A methionine on one strand of a Paracoccus TfoX/Sxy family protein sits among other nonpolar side chains, with a lysine close by. That surface is the site addressed here by a nanobody. Every structure and binding effect described comes from computation rather than experiment.

Target: MPIEASFASFVSDQLDGTLTFTTKQMFGCVGLICDAGMFGLTAPSQSLYFRADDGNRQAFLDQHCEQFAYQTSRNGQRIATALNYFMIPATDLEDRELIARWAGLGLESARRSLRKPAQKARPAKTDPVASLWGL

Starting nanobody: EVQLVESGGGLVQPGGSLRLSCVGSGRLSDYYAYGWYRQAPGQEPEFLARILWTGTTYYADSVKGRFTISRDLAKSTVYLQMDYLKPEDTAVYYCNARDDMTDAEAWGQGTQVTVSS

Co-folded model of the target and the binder:
Amino acid sequence: MPIEASFASFVSDQLDGTLTFTTKQMFGCVGLICDAGMFGLTAPSQSLYFRADDGNRQAFLDQHCEQFAYQTSRNGQRIATALNYFMIPATDLEDRELIARWAGLGLESARRSLRKPAQKARPAKTDPVASLWGL
Amino acid sequence: EVQLVESGGGLVQPGGSLRLSCVGSGRLSDYYAYGWYRQAPGQEPEFLARILWTGTTYYADSVKGRFTISRDLAKSTVYLQMDYLKPEDTAVYYCNARDDMTDAEAWGQGTQVTVSS
């Protein structure tokens, strides 16, 4: 079994009995999918991330959680793309209650995103690291 | 940038059916979720249905059992099949696409649906 699939199983065991979700393999990651969409993901080196938005971002920032980012190329330039996901502290992985609390924040964020109102336009954004305004 | 164009709206009698289409173009990632919303005059926008990049669907209680969202990935098209239409379904219907990873979002311009005898 790939190490990433094994870690995703560990996360599933930690959340068993707390919430229902499925997993999906992604490019080097495993997505955690609830009825409202993706609410978390696992990444290489046994990193666990949960979804953030304006309603919960401060909780992650208060714990100095690192935002997930990856690089792509556009017109020969490297561009960092930041995702709306933050890594929880590694020490919290050992505590079912703490994992469940972080997962709950991710779940609430995913559920908020389902019901966003209709909008006609959005201002253009130019800085890929300025992901906070993209929520 | 993603652009969305809705079509299929019109006038229909109560109890009738319509199928709305939403054609997407531009930079569509594999992680876009698509949704339908509606807004009647003087009302707040109402969420109706969403189809996730995984294929899972979600419906508002007000339309569950009457509306069906689906997609054709080869045509970059999302559909809303609306059955058993009622006068209270009269509204402008909007298609939405949101990248579930980054929250980048696009909206169509809307298509009018009028349910009247």
């Amino acid at each position: 079994m790939p190490i990433e699939a094994s870690f995703a199983s560990f996360v599933s065991d930690q959340l068993d009995g707390t919430l229902t979700f499925t997993t999906k393999q992604m490019f080097g990651c495993v997505g955690l999918i609830c009825d409202a969409g993706m609410f978390g993901l696992t990444a290489p080196s046994q990193s666990l991330y949960f979804r953030a938005d304006d309603g919960n971002r401060q909780a992650f920032l208060d714990q100095h959680c690192e935002q997930f980012a990856y690089q792509t190329s556009r017109n020969g330039q490297r561009i960092a793309t930041a995702l709306n996901y933050f890594m929880i502290p590694a020490t919290d992985l050992e505590d079912r209650e703490l994992i469940a609390r972080w997962a709950g924040l991710g779940l609430e964020s995913a559920r908020r995103s389902l019901r966003k109102p209709a909008q006609k336009a959005r201002p253009a954004k130019t800085d890929p690291v300025a992901s906070l305004w993209g929520l | 940038e993603v652009q969305l164009v809705e079509s299929g709206g019109g006038l229909v009698q109560p109890g009738g059916s319509l199928r709305l289409s939403c054609v997407g173009s531009g930079r569509l990632s594999d992680y876009y979720a698509y949704g339908w919303y509606r807004q009647a005059p003087g009302q707040e926008p109402e969420f109706l249905a969403r189809i996730l990049w995984t294929g899972t669907t979600y419906y508002a209680d007000s339309v569950k059992g009457r509306f069906t969202i689906s997609r054709d990935l080869a045509k970059s098209t999302v559909y809303l099949q609306m059955d058993y239409l009622k006068p209270e379904d009269t509204a402008v219907y909007y298609c939405n696409a949101r990248d579930d990873m980054t929250d980048a979002e696009a909206w169509g311009q809307g298509t009018q649906v009028t349910v009247s005898s």

Numbering runs sequentially along each chain, without an antibody scheme. Each mutant is built on the template, the best design so far.

The first mutant combines L52M in CDR2 with M101Y in CDR3. Binder L52 rests on target A36, and M101 on target M26, M38 and L83. Predicted recognition is poorer than in the template. No reliable pose emerges, and neither change can be blamed individually.

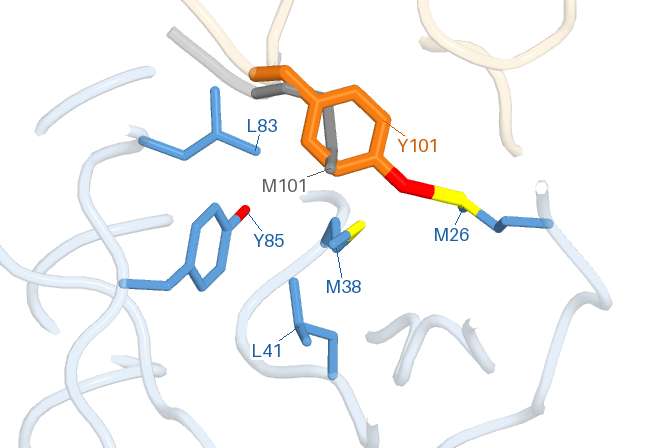
M101Y beside target M26, M38 and L83, with the old side chain gray, the new one orange and target residues blue. Throughout, dashed lines are the polar contacts of just the one model drawn; only those that persist from model to model count as bonds in the text.

R98E reverses a charge in CDR3, where the arginine hydrogen-bonds to the side chain and backbone of target S113 but lies near the positive target residues R51 and K116. This mutant underperforms the template in the model and finds no convincing pose. The bonds to S113 may matter more than relief from repulsion.

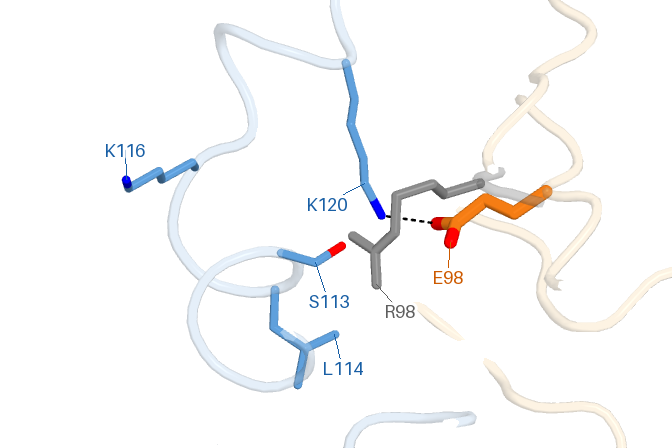
R98E with target S113, L114 and K116.

R27D in CDR1 comes paired with T102K in CDR3. Binder R27 lies near the like charge of target R74, and the T102 backbone hydrogen-bonds to target N84. The predicted effect is weaker binding. With no dependable pose, the two contributions cannot be separated.

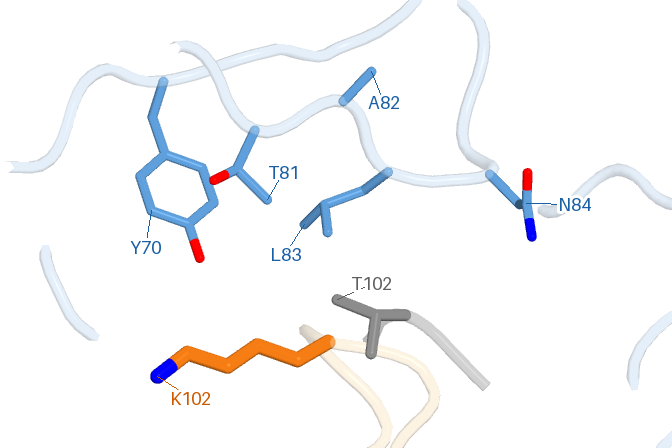
T102K with target Y70, L83 and N84.

Y58R in CDR2 and M101W replace a tyrosine lying against target L114 and the methionine touching target M26, M38 and L83. Per the model, the pair probably boosts affinity. The pose shifts, and R58 keeps L114 while forming a salt bridge with target D35. W101 reaches target M26, C29, L41, F68 and L83, suggesting that its broad ring fills a nonpolar pocket more fully. Both changes enter the template, with the credit undivided for now.

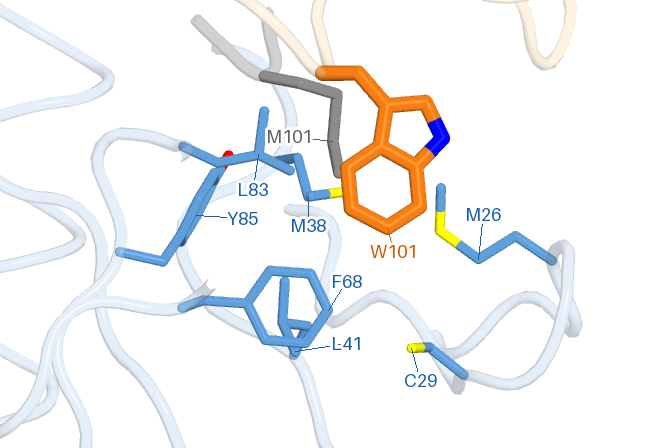
M101W among target M26, C29, L41, F68 and L83.

Y31D removes a CDR1 ring that lies on target M26. The change is predicted to strengthen binding. In a shifted pose, D31 forms a salt bridge with target K24, and the backbone of binder D30 hydrogen-bonds to the same lysine. These polar contacts plausibly outweigh some lost packing, and D31 is carried forward.

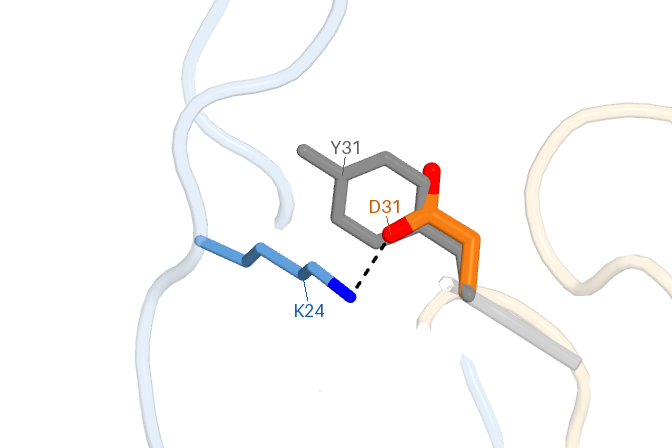
Y31D near target K24, with the old binder laid onto the new pose.

R98G strips away the side chain that hydrogen-bonds to target S113 and lies near target R51. Modelled recognition is far poorer, with no credible pose. As with glutamate, losing the arginine's reach and hydrogen-bond donors seems costly, although glycine may also loosen the loop.

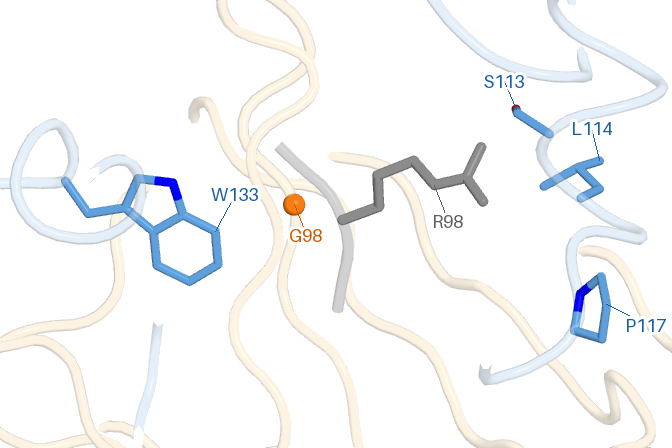
R98G with target S113, L114 and P117.

W101M restores the original methionine. In the current template, the tryptophan contacts target M26, F27, C29, M38, L41, F68, Y70 and L83, and hydrogen-bonds to Y70. The reversion falls short of the template in the calculation. Methionine retains only M26, M38 and L83, so this single change supports a contribution from the tryptophan itself, probably through pocket filling and its ring NH.

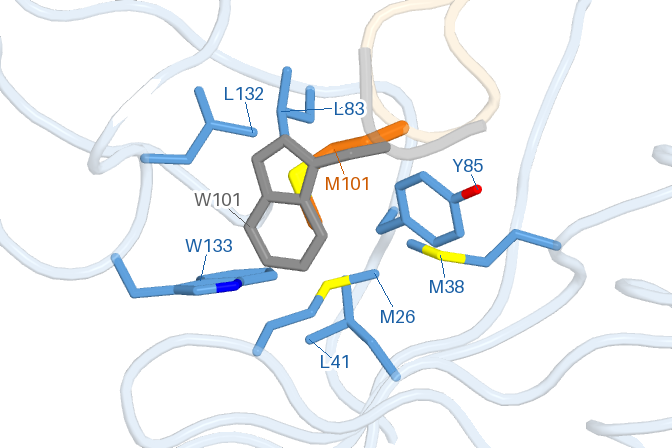
W101M with target M26, M38, L41 and L83.

T102I alters a threonine that only grazes target Y70 and L83. Binding is expected to become much weaker, and no trustworthy pose is found. Such faint contacts do not explain the result, though an effect on the loop carrying W101 is possible.

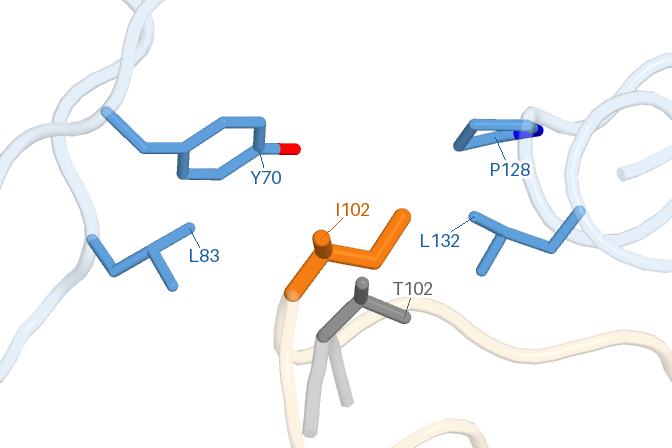
T102I near target Y70 and L83.

W53D puts an acid in place of a CDR2 tryptophan that leans on target K24 and I33. The model suggests lower affinity. D53 still touches K24 and forms a salt bridge with it, but loses I33. The charge pair apparently cannot replace the ring's broad nonpolar surface.

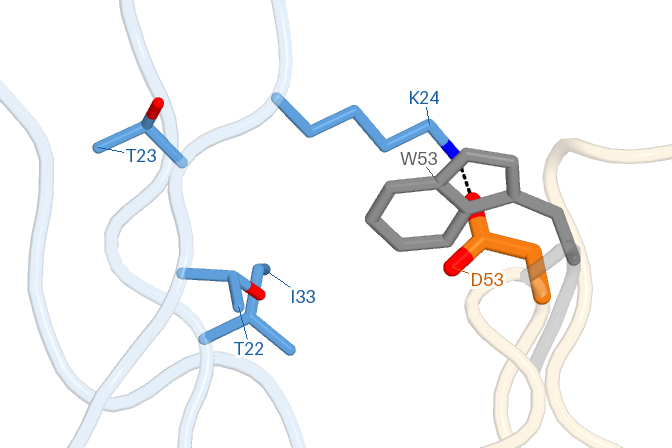
W53D with target T22, K24 and I33.

D103N neutralizes the CDR3 aspartate that forms a salt bridge with target R51. This weakens predicted binding greatly and leaves no reliable pose. Asparagine is nearly the same size and shape, so the missing charge is the likely cause.

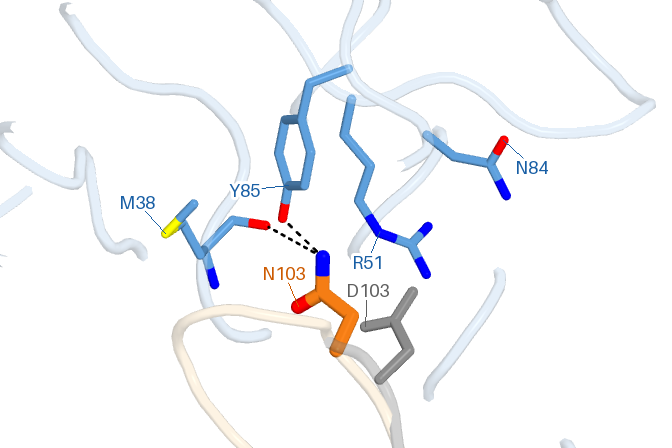
D103N with target M38, R51 and N84.

R58F replaces an arginine that touches target D35 and A36, pairs with the charge of D35 and lies near target R111. Computed recognition is poorer than in the template. The pose moves, F58 merely rests against D35, and binder W101 loses target L41. The salt bridge seems worth its proximity to another positive charge.

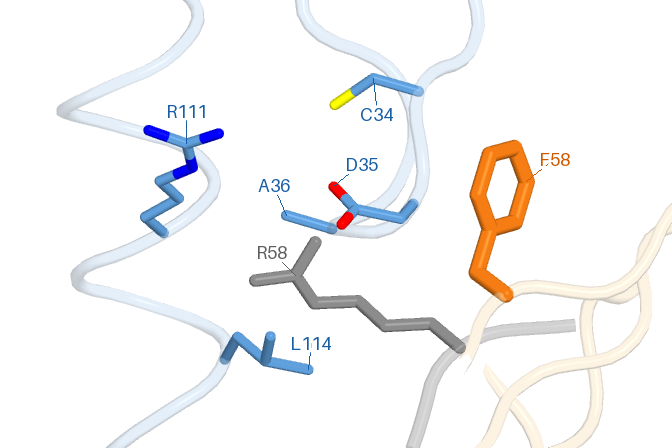
R58F with target D35, A36 and R111.

W53E brings a longer acid to the position where tryptophan covers target K24 and I33. The mutant ranks below the template in the prediction. E53 hardly reaches K24, and in the altered pose binder W101 again loses target L41. As with aspartate, the missing ring is the probable cost.

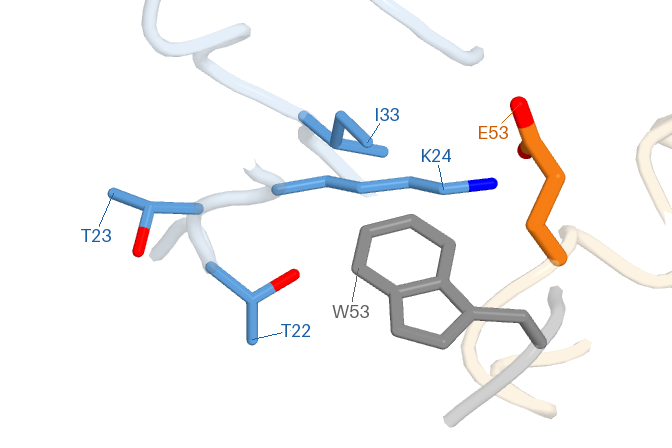
W53E with target T22, K24 and I33.

W53D and W101M together remove the tryptophan on target K24 and I33 and the one in the pocket around target M26. The expected effect is weaker binding. The pose shifts and D53 pairs with K24, while M101 touches target M26, M38, F68 and L83 but has no hydrogen bond to Y70. The result agrees with each change made alone.

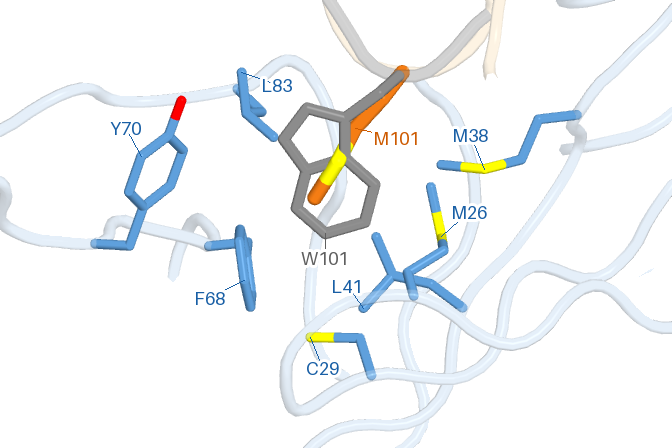
W101M, in the mutant also carrying W53D, with target M26, M38, F68 and L83.

R50L in CDR2 is combined with R98H. Binder R50 lies against target L114, while R98 hydrogen-bonds to target S113. Per the model, affinity probably falls sharply, and no pose is convincing. This fits the earlier losses at position 98, but either change could be responsible.

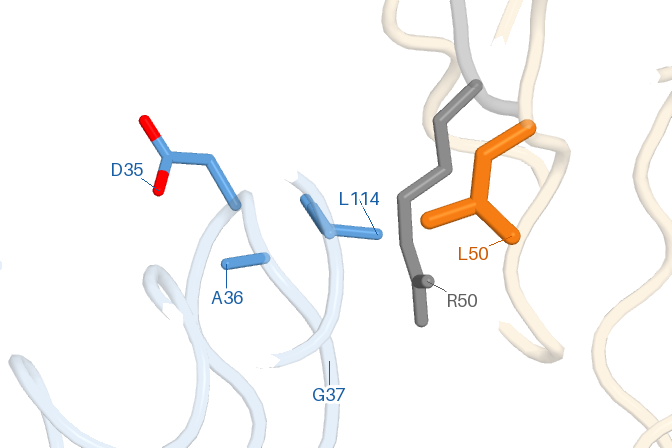
R50L, in the mutant also carrying R98H, with target A36, G37 and L114.

W53R places a positive side chain where the ring meets target K24 and I33. It is predicted to weaken binding severely, and gives no dependable pose. Arginine sacrifices the ring as the acids do, and repulsion from K24 may explain why it fares worse still.

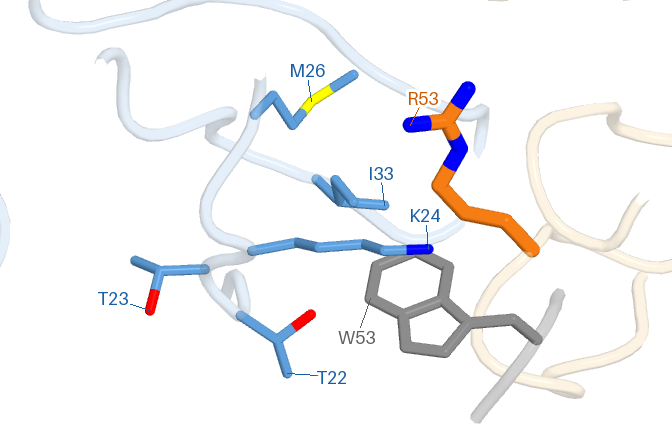
W53R with target T22, K24 and I33.

R50T shortens the arginine lying along target L114. Predicted recognition is far poorer, without a credible pose. Threonine may be too short to maintain the packing, and leucine may have shared that problem, although this contact hardly accounts for so large a loss.

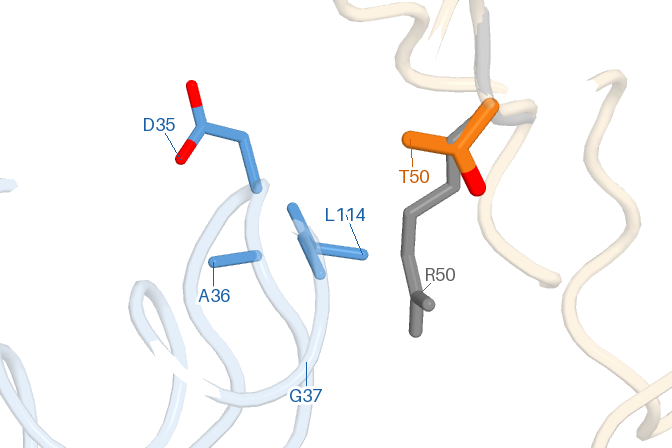
R50T near target A36, G37 and L114, with the mutant laid onto the earlier design's pose.

D100L replaces a CDR3 aspartate that rests on target G37. The mutant outperforms the template by a wide margin in the model. L100 also rests on G37, while binder D30 trades its backbone hydrogen bond to target K24 for a salt bridge and binder R58 gains packing on target R111. The contacts at position 100 do not explain the gain, but leucine may avoid the cost of burying a charge near target M26, I33 and M38. The change is kept.

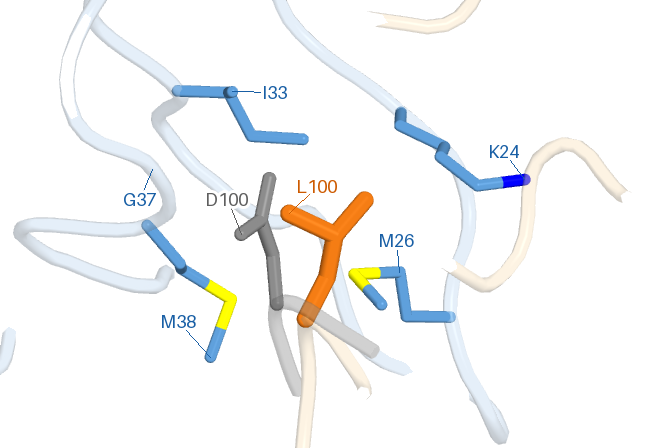
D100L with target M26, I33, G37 and M38.

The best design carries Y31D, Y58R, D100L and M101W. It is predicted to bind far better than the starting nanobody, with moderate confidence in the modelled interface.

Final nanobody: EVQLVESGGGLVQPGGSLRLSCVGSGRLSDDYAYGWYRQAPGQEPEFLARILWTGTTRYADSVKGRFTISRDLAKSTVYLQMDYLKPEDTAVYYCNARDLWTDAEAWGQGTQVTVSS

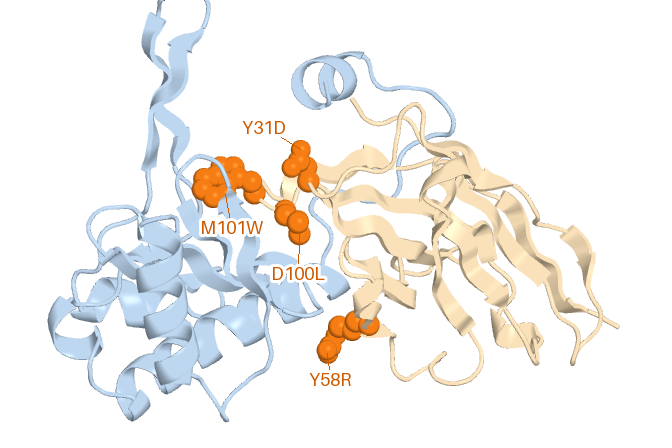
The final complex, with the target pale blue, the binder pale orange and side chains that differ from the start as orange spheres.

For this target, the predictions favor a nonpolar center bordered by specific polar partners. Binder position 101 is best served by tryptophan, which fills the pocket around target M26, F68 and L83 and hydrogen-bonds to Y70. Position 100 prefers leucine to aspartate against target G37. Position 53 favors tryptophan over every charged replacement tried, and in the final model its ring lies on target T22 and K24.

Around that center, the predictions favor an acid at binder 103 for target R51, and arginines at 58 for target D35, at 98 for target S113 and at 50 for target L114. Aspartate is preferred to tyrosine at 31, although its neighbor D30 makes the final salt bridge to target K24. The changes to avoid are trading either tryptophan for a smaller or charged side chain, neutralizing D103, replacing T102 with isoleucine, and removing an arginine merely because a like charge lies nearby.